Shaping a minibinder against a Bacteroidota sigma-70 factor

The binder covered a mostly helical surface of a DNA-directed RNA polymerase sigma-70 factor from Bacteroidota, where exposed hydrophobic side chains lay between an acidic patch and several basic residues. All structures and outcomes here were computed, so each verdict on binding is a prediction and none is a measurement.

Target sequence: MQNIQAIYMLDTDTKTYIDLIAEKREDDAYRFLHGQFHATLLKFASAYLKAREPAEEIVNDVLYKVWMMKANITAISNLRAYLFTAVRNASLNLLNKQKKEKQLLSTLTFEDLTTEDPESIIISMELYDCIRNAIHSLPPRCRQIYEMIRIEGLRNKDVSEKLNISVNTIDVQLAIALKKLVLAVSAFTRKEKP

Starting binder, 80 residues: MTVKEFAQLVLDNREKYTDGQLVAILSILVAHAFGRGDEDDDDSLTLERLIEKAKEMEDAEISPRVAKHFIVFGRIMLFQ

Co-folded model of the target and the binder:
Amino acid sequence: MQNIQAIYMLDTDTKTYIDLIAEKREDDAYRFLHGQFHATLLKFASAYLKAREPAEEIVNDVLYKVWMMKANITAISNLRAYLFTAVRNASLNLLNKQKKEKQLLSTLTFEDLTTEDPESIIISMELYDCIRNAIHSLPPRCRQIYEMIRIEGLRNKDVSEKLNISVNTIDVQLAIALKKLVLAVSAFTRKEKP
Amino acid sequence: MTVKEFAQLVLDNREKYTDGQLVAILSILVAHAFGRGDEDDDDSLTLERLIEKAKEMEDAEISPRVAKHFIVFGRIMLFQ
């Protein structure tokens, strides 16, 4: 479902929406926003609230507020992450008034670790941001090689010819990139509270 | 849960993952517990070697939320 290429594709939604706003195609921008996110956000909010009607209200309010930002939307670097975080925060605020937030914790099984529940969606977005930042922080040649191999799917031999470097150099740079990404994410996970 | 318990849970379900995904999951687990990955055999990160490293850390604790981070990392990094 989700992979490193998906991280880069999420930025496409943001650019598409911003372009529609810049072209003053406000109705098309709203249709894009609603068409792209409404169903998924509704499922997400419904999983927290266990009720469709409050979830619908939260999702509609969040989508409307984002649309009302108009050109100020350019301050948002990742539209999907913003929308899910806003819906999560609104949902948890409502649950807090109902004192049901603690019911999101459960006994751990492998199915629980791999299920696409609301917290795993948030975890995915946190990791996407962490990994994207780590990739952008790689040394320039290291990042270039990593993106060509892992994002664009080029073979090591093709990159070797294109950049006029040895396959051994590519392997060394990929190993460096992997170590830096693993370290960045492990540092992030060590900061997470139980 | 302990690192050993998490590693065993993943291995009990190994057919649901590629070897590359398992390597990624266990690499982040080891890095989380030791603060860095295995430095001496970068080019030969095998599933068996990572499992042995995880067994050496059997007293280390991880939260369920942290365990989910490891699973998601494996899916993201090596899914292509």
């Amino acid at each position: 479902m989700q992979n490193i290429q998906a991280i880069y594709m999420l930025d496409t939604d943001t650019k598409t929406y911003i372009d529609l706003i810049a072209e003053k195609r406000e109705d098309d921008a709203y249709r894009f926003l609603h068409g792209q996110f409404h169903a998924t956000l509704l499922k997400f909010a419904s999983a927290y609230l266990k009720a469709r009607e409050p979830a619908e209200e939260i999702v509609n309010d969040v989508l409307y507020k984002v649309w009302m930002m108009k050109a100020n939307i350019t301050a948002i670097s990742n539209l999907r992450a913003y929308l899910f975080t806003a819906v999560r925060n609104a949902s948890l605020n409502l649950l807090n008034k109902q004192k049901k937030e603690k019911q999101l914790l459960s006994t751990l099984t492998f199915e629980d670790l791999t299920t696409e529940d609301p917290e795993s969606i948030i975890i995915s977005m946190e990791l996407y941001d962490c990994i994207r930042n780590a990739i952008h922080s790689l040394p320039p040649r290291c990042r270039q090689i990593y993106e060509m191999i892992r994002i664009e799917g080029l073979r090591n031999k093709d990159v070797s010819e294109k950049l006029n470097i040895s396959v051994n150099t590519i392997d060394v740079q990929l190993a460096i990139a992997l170590k830096k990404l693993v370290l960045a994410v492990s540092a992030f996970t060590r900061k997470e509270k139980p | 849960m302990t690192v050993k318990e998490f590693a065993q849970l993943v291995l009990d379900n190994r057919e649901k993952y590629t070897d590359g995904q398992l390597v990624a999951i266990l690499s982040i687990l080891v890095a989380h517990a030791f603060g860095r990955g295995d430095e001496d055999d970068d080019d030969s990160l095998t599933l068996e070697r990572l499992i042995e490293k995880a067994k050496e850390m059997e007293d280390a604790e991880i939260s369920p939320r942290v365990a989910k981070h490891f699973i998601v990392f494996g899916r993201i990094m090596l899914f292509q």

At the start, the binder's helix 4 ran along the target's Ile123, Leu127 and Ile131, and its Arg65 and Lys68 formed salt bridges with the acidic patch. Helix 2 lay against the target's stretch from Val182 to Arg190, and helix 1 covered Phe110 and Leu113. Each design was made from the best so far, called the reference, and compared with it. Swaps always name binder residues.

1. V72I, in helix 4, scored above the starting binder. Valine had packed against the target's Ser124 and Leu127; isoleucine kept both and also reached Ser120 and Ile123. Its extra carbon probably filled spare room along this target helix while preserving a branched, nonpolar shape. This design became the reference.

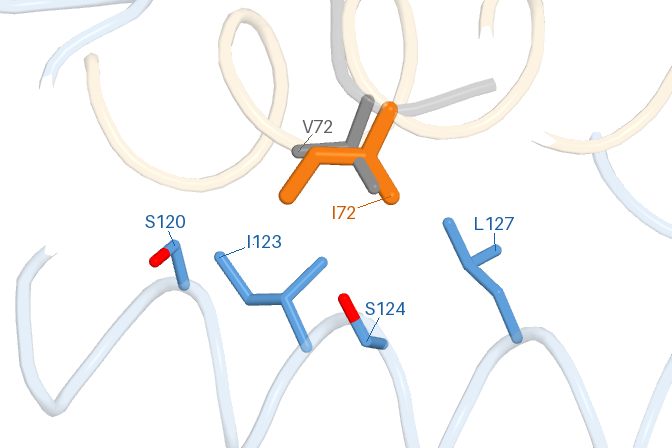
V72I beside the target's Ser120, Ile123, Ser124 and Leu127, with the old side chain gray, the new one orange and target residues blue. The close-ups each come from a single predicted structure, whose polar contacts are dashed; the text counts only contacts that most of the models share.

2. I28V with D38T scored above the reference. In helix 2, the shorter valine still rested on the target's Val185 and Ser186 but gave up Val182. Loop residue Asp38 had grazed the target's Lys179, whereas threonine found no lasting partner. A smaller side chain may have let helix 2 settle better, but the contacts showed no clear gain and neither swap could be credited alone. Both were carried forward.

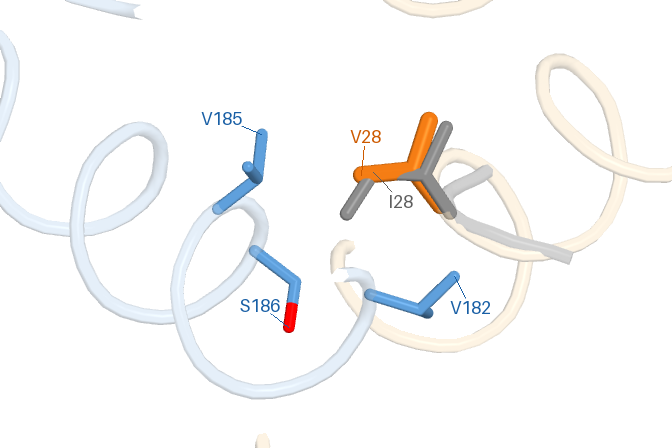
I28V with the target's Val182, Val185 and Ser186.

3. G35P scored about level with the reference. The loop glycine had only brushed the target's Arg190, and the proline ring packed against it. The added contact brought no evident benefit, so glycine stayed.

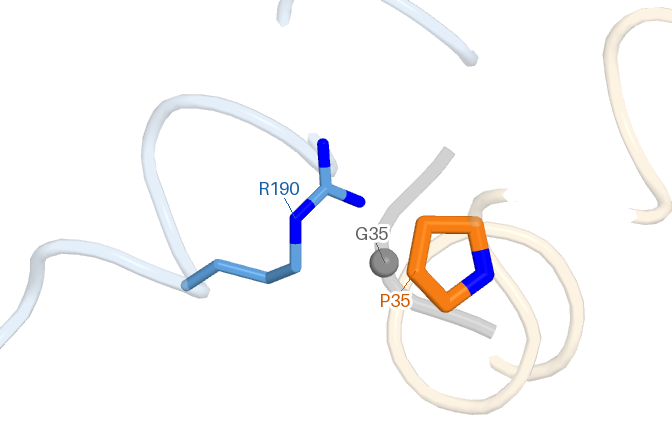
G35P next to the target's Arg190.

4. The design combining K16E and H32F scored below the reference and was dropped. In helix 1, glutamate lay against the target's Phe110 as lysine had. In helix 2, phenylalanine kept histidine's packing on the target's Thr189 and Arg190 and the backbone hydrogen bond to Arg190, but its ring had no nitrogen to hydrogen-bond with Thr189. That loss was a plausible cause, although the charge reversal could also have mattered.

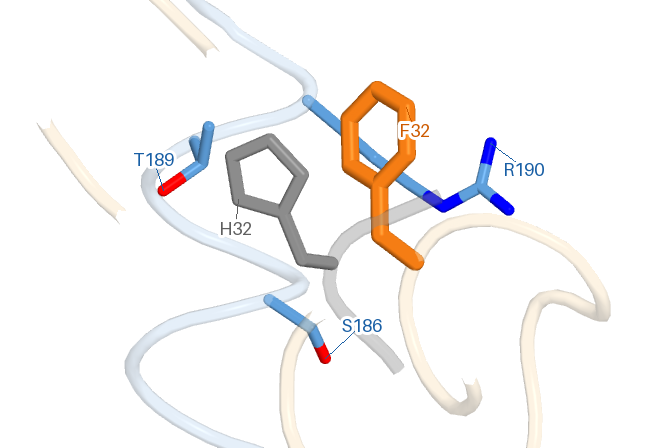
H32F near the target's Ser186, Thr189 and Arg190.

5. Pairing G35P with H69I gave a design that scored on a par with the reference. Proline again met the target's Arg190. In helix 4, isoleucine retained histidine's contacts with the target's Leu127, Phe188 and Thr189, but lost Ile123, Glu192 and the hydrogen bond to Glu126. Nonpolar packing may have been enough at this position. Neither swap was kept.

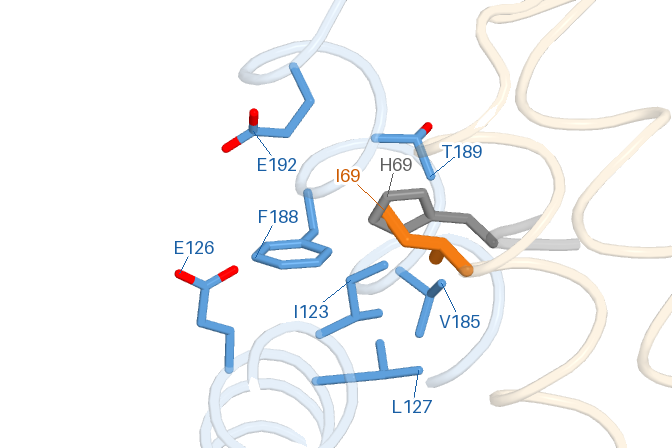
H69I among target residues including Glu126, Leu127, Phe188 and Thr189.

6. Y17M and A31S together scored much like the reference. Methionine took over the loop tyrosine's contact with the target's Phe110. In helix 2, alanine had scarcely reached the target's Val182 and Ser186, whereas serine hydrogen-bonded to Ser186 and had a backbone hydrogen bond with Arg190. Such bonds replace bonds to water, which may explain the lack of net gain. The reference stood.

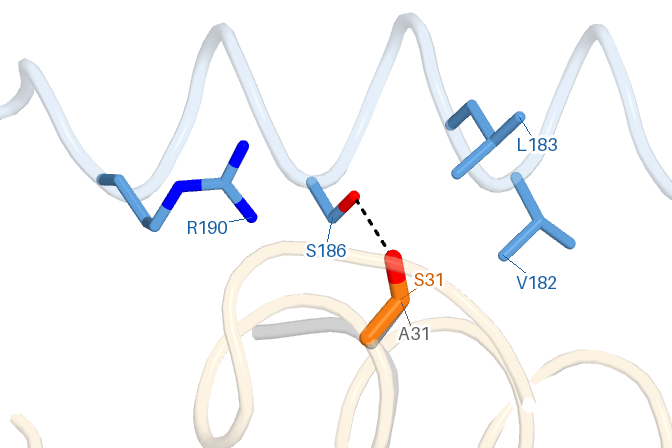
A31S facing the target's Val182, Leu183, Ser186 and Arg190.

7. On its own, H32F scored below the reference and was discarded. The ring still lay on the target's Thr189 and Arg190, but the hydrogen bonds to both disappeared, as did the one from the binder's His69 to the target's Glu126. This swap alone could therefore account for the decline in design 4, and the site appeared to prefer a ring with a polar atom.

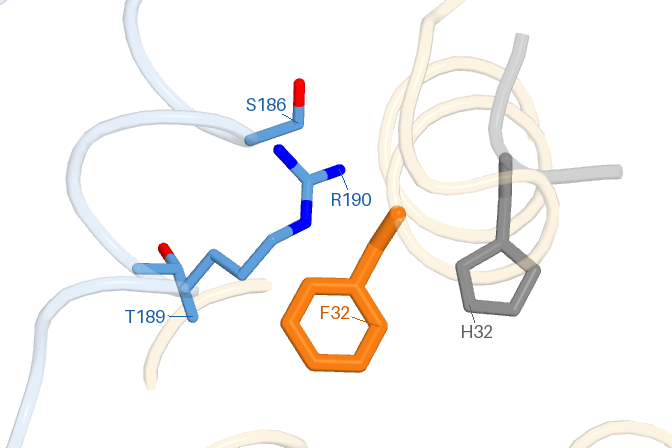
H32F with the target's Ser186, Thr189 and Arg190.

8. S27A with L78D scored above the reference. In helix 2, alanine packed on the target's Val182 as serine had, without bringing a hydroxyl to that nonpolar surface. Loop residue Leu78 had hardly met the target's Arg150; aspartate made a backbone hydrogen bond with it, and so did the binder's Met77. The binder's Phe79 also gained Val182, while Phe73 lost the target's Leu181. Either the better match at Val182 or an acidic loop anchored near an arginine might have helped. Both swaps entered the reference.

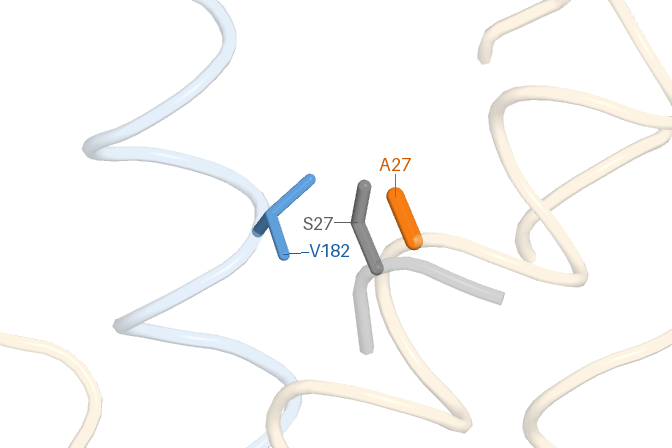
S27A against the target's Val182.

9. Combined, H32F and F34I scored below the new reference and were not adopted. Position 34, in helix 2, had no consistent target contact with either side chain. Phe32 kept the backbone hydrogen bond to the target's Arg190 but again lacked the bond to Thr189, the likelier common cause of these declines. Farther away, the binder's Phe6 lost the target's Leu113, and Ile76 lost Leu127 and Tyr128.

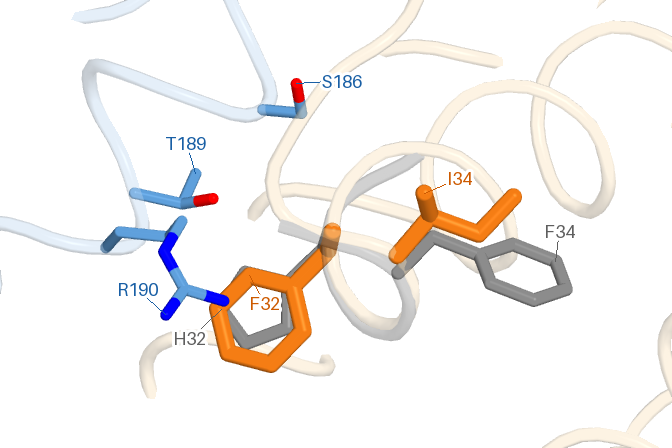
H32F and F34I, shown with the target's Ser186, Thr189 and Arg190.

10. A27E and A31V, both in helix 2, scored below the reference. Glutamate stayed on the target's Val182 and added a salt bridge to Lys179, while valine packed on Val182 and Ser186, which alanine had only skimmed. However, the binder's His32 no longer packed on the target's Thr189. The added bulk may have shifted the helix, though the blame could not be divided. Both alanines were retained.

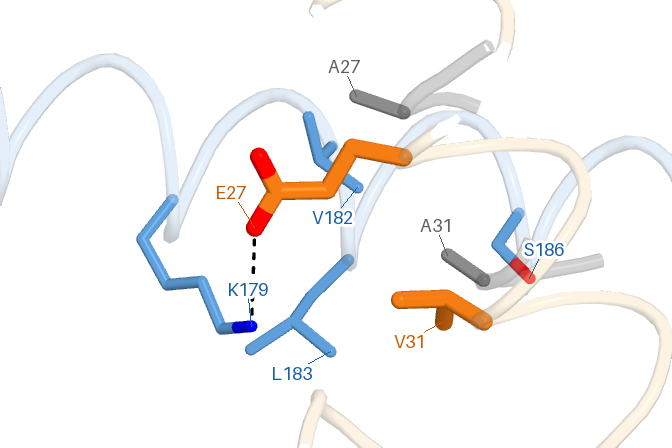
A27E and A31V with the target's Lys179, Val182, Leu183 and Ser186.

11. H32F with G35P scored about even with the reference. Phenylalanine lost both hydrogen bonds and all contact with the target's Thr189, keeping only its packing on Arg190. Proline also packed on Arg190, and the binder's Ala31 gained a backbone hydrogen bond to it. These additions may have offset the cost of losing histidine, although proline alone had brought no gain. The reference was unchanged.

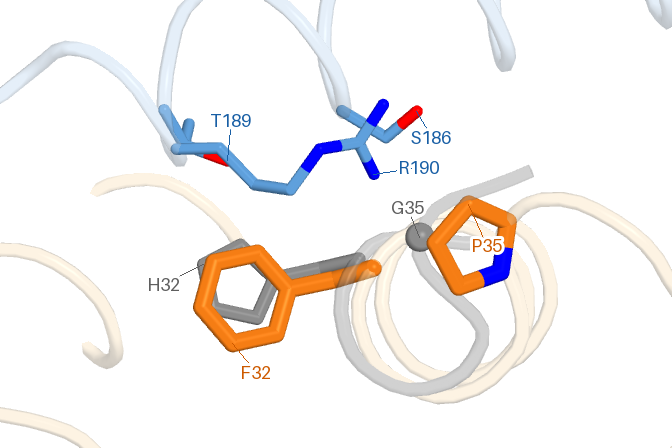
H32F and G35P near the target's Ser186, Thr189 and Arg190.

12. M57Q scored roughly the same as the reference and was left out. Neither side chain at this loop position held a contact with the target, which probably explained the tolerance. Elsewhere, the binder's Glu39 gained the target's Leu183 and Ile76 lost Leu127.

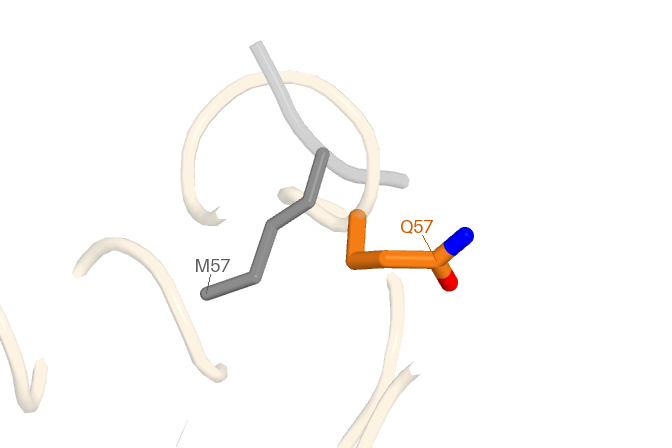
M57Q, with no target residue near enough to be drawn.

13. Taken alone, H69I scored level with the reference. As in design 5, isoleucine held the target's Leu127, Phe188 and Thr189 while giving up Ile123, Glu192 and the hydrogen bond to Glu126. That bond thus seemed dispensable when a hydrophobic side chain filled the site. With nothing gained, histidine remained.

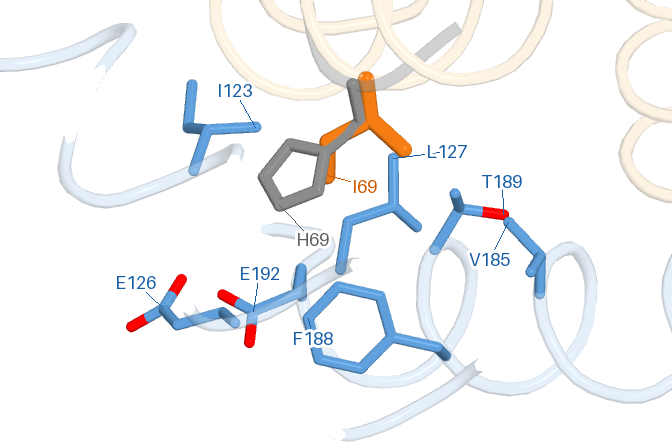
H69I surrounded by the target's Ile123, Glu126, Leu127, Val185, Phe188, Thr189 and Glu192.

14. The single swap A27L scored below the reference and was rejected. Leucine kept alanine's contact with the target's Val182 and extended to Leu178, but the binder's Met77 lost its packing on the target's Ile131 and its backbone hydrogen bond to Arg150. Together with design 10, this suggested that a large residue here disturbed the fit elsewhere, whether charged or nonpolar.

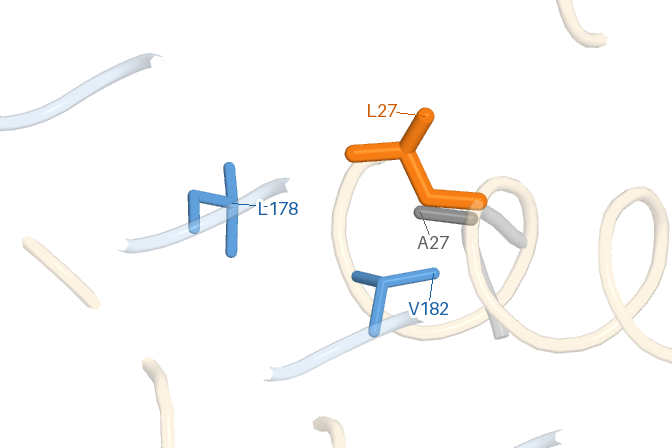
A27L beside the target's Leu178 and Val182.

15. T38D with D43Q, both in a loop, scored close to the reference and was set aside. Thr38 had by now been grazing the target's Leu183, and aspartate made no stable contact. Asp43 had a backbone hydrogen bond with the target's Lys179, which glutamine only brushed. Tolerance of the restored Asp38 hinted, without proving it, that Val28 had mattered more in design 2.

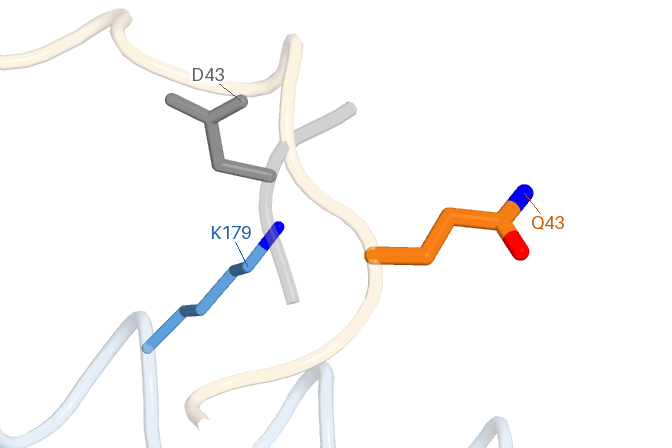
D43Q near the target's Lys179, with the old binder overlaid on the new pose.

16. V28F scored below the reference, so valine stayed. The ring kept valine's contacts with the target's Val185 and Ser186 and reached Thr189, but the binder's Phe70 lost Thr189 and its Ile76 lost the target's Leu127. The bulk on helix 2 probably competed with helix 4 for space.

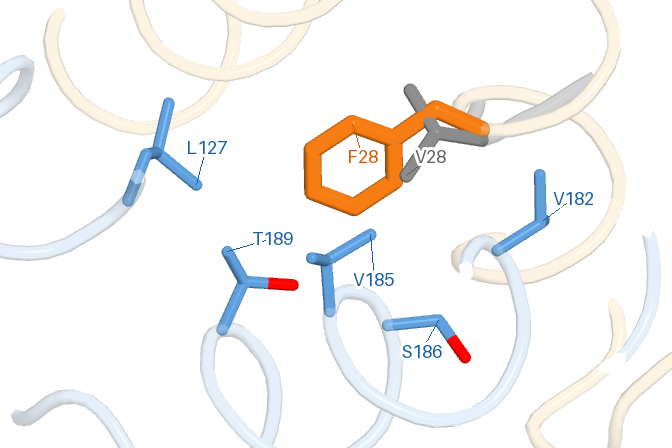
V28F with the target's Leu127, Val182, Val185, Ser186 and Thr189.

The best overall was design 8, carrying S27A, I28V, D38T, V72I and L78D. It scored far above the starting binder, and its interface was predicted with confidence.

Final binder: MTVKEFAQLVLDNREKYTDGQLVAILAVLVAHAFGRGTEDDDDSLTLERLIEKAKEMEDAEISPRVAKHFIIFGRIMDFQ

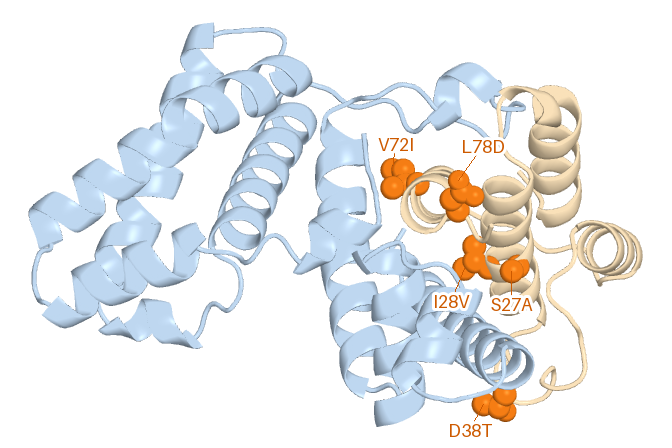
The whole final complex, with the target pale blue, the binder pale orange and side chains that differ from the start as orange spheres.

For this target, the predictions favored a hydrophobic face on binder helix 4, with isoleucine at 72 against the target's Ile123 and Leu127, flanked by Phe73, Ile76 and Met77. Position 69 accepted histidine or isoleucine. On helix 2 they favored small side chains facing the target's Val182 to Ser186, alanine at 27 and valine at 28, and histidine at 32 for its bond to the target's Thr189. Aspartate at 78, near the target's Arg150, was favored only as part of a pair. The binder's Arg65 and Lys68 salt bridges and its cover over the target's Phe110 and Leu113 persisted, though their worth was never isolated. The predictions argued against bulk at 27 or 28 and, in most settings, phenylalanine at 32. Above all, they disfavored gaining a local contact at the expense of the neighboring helix's fit.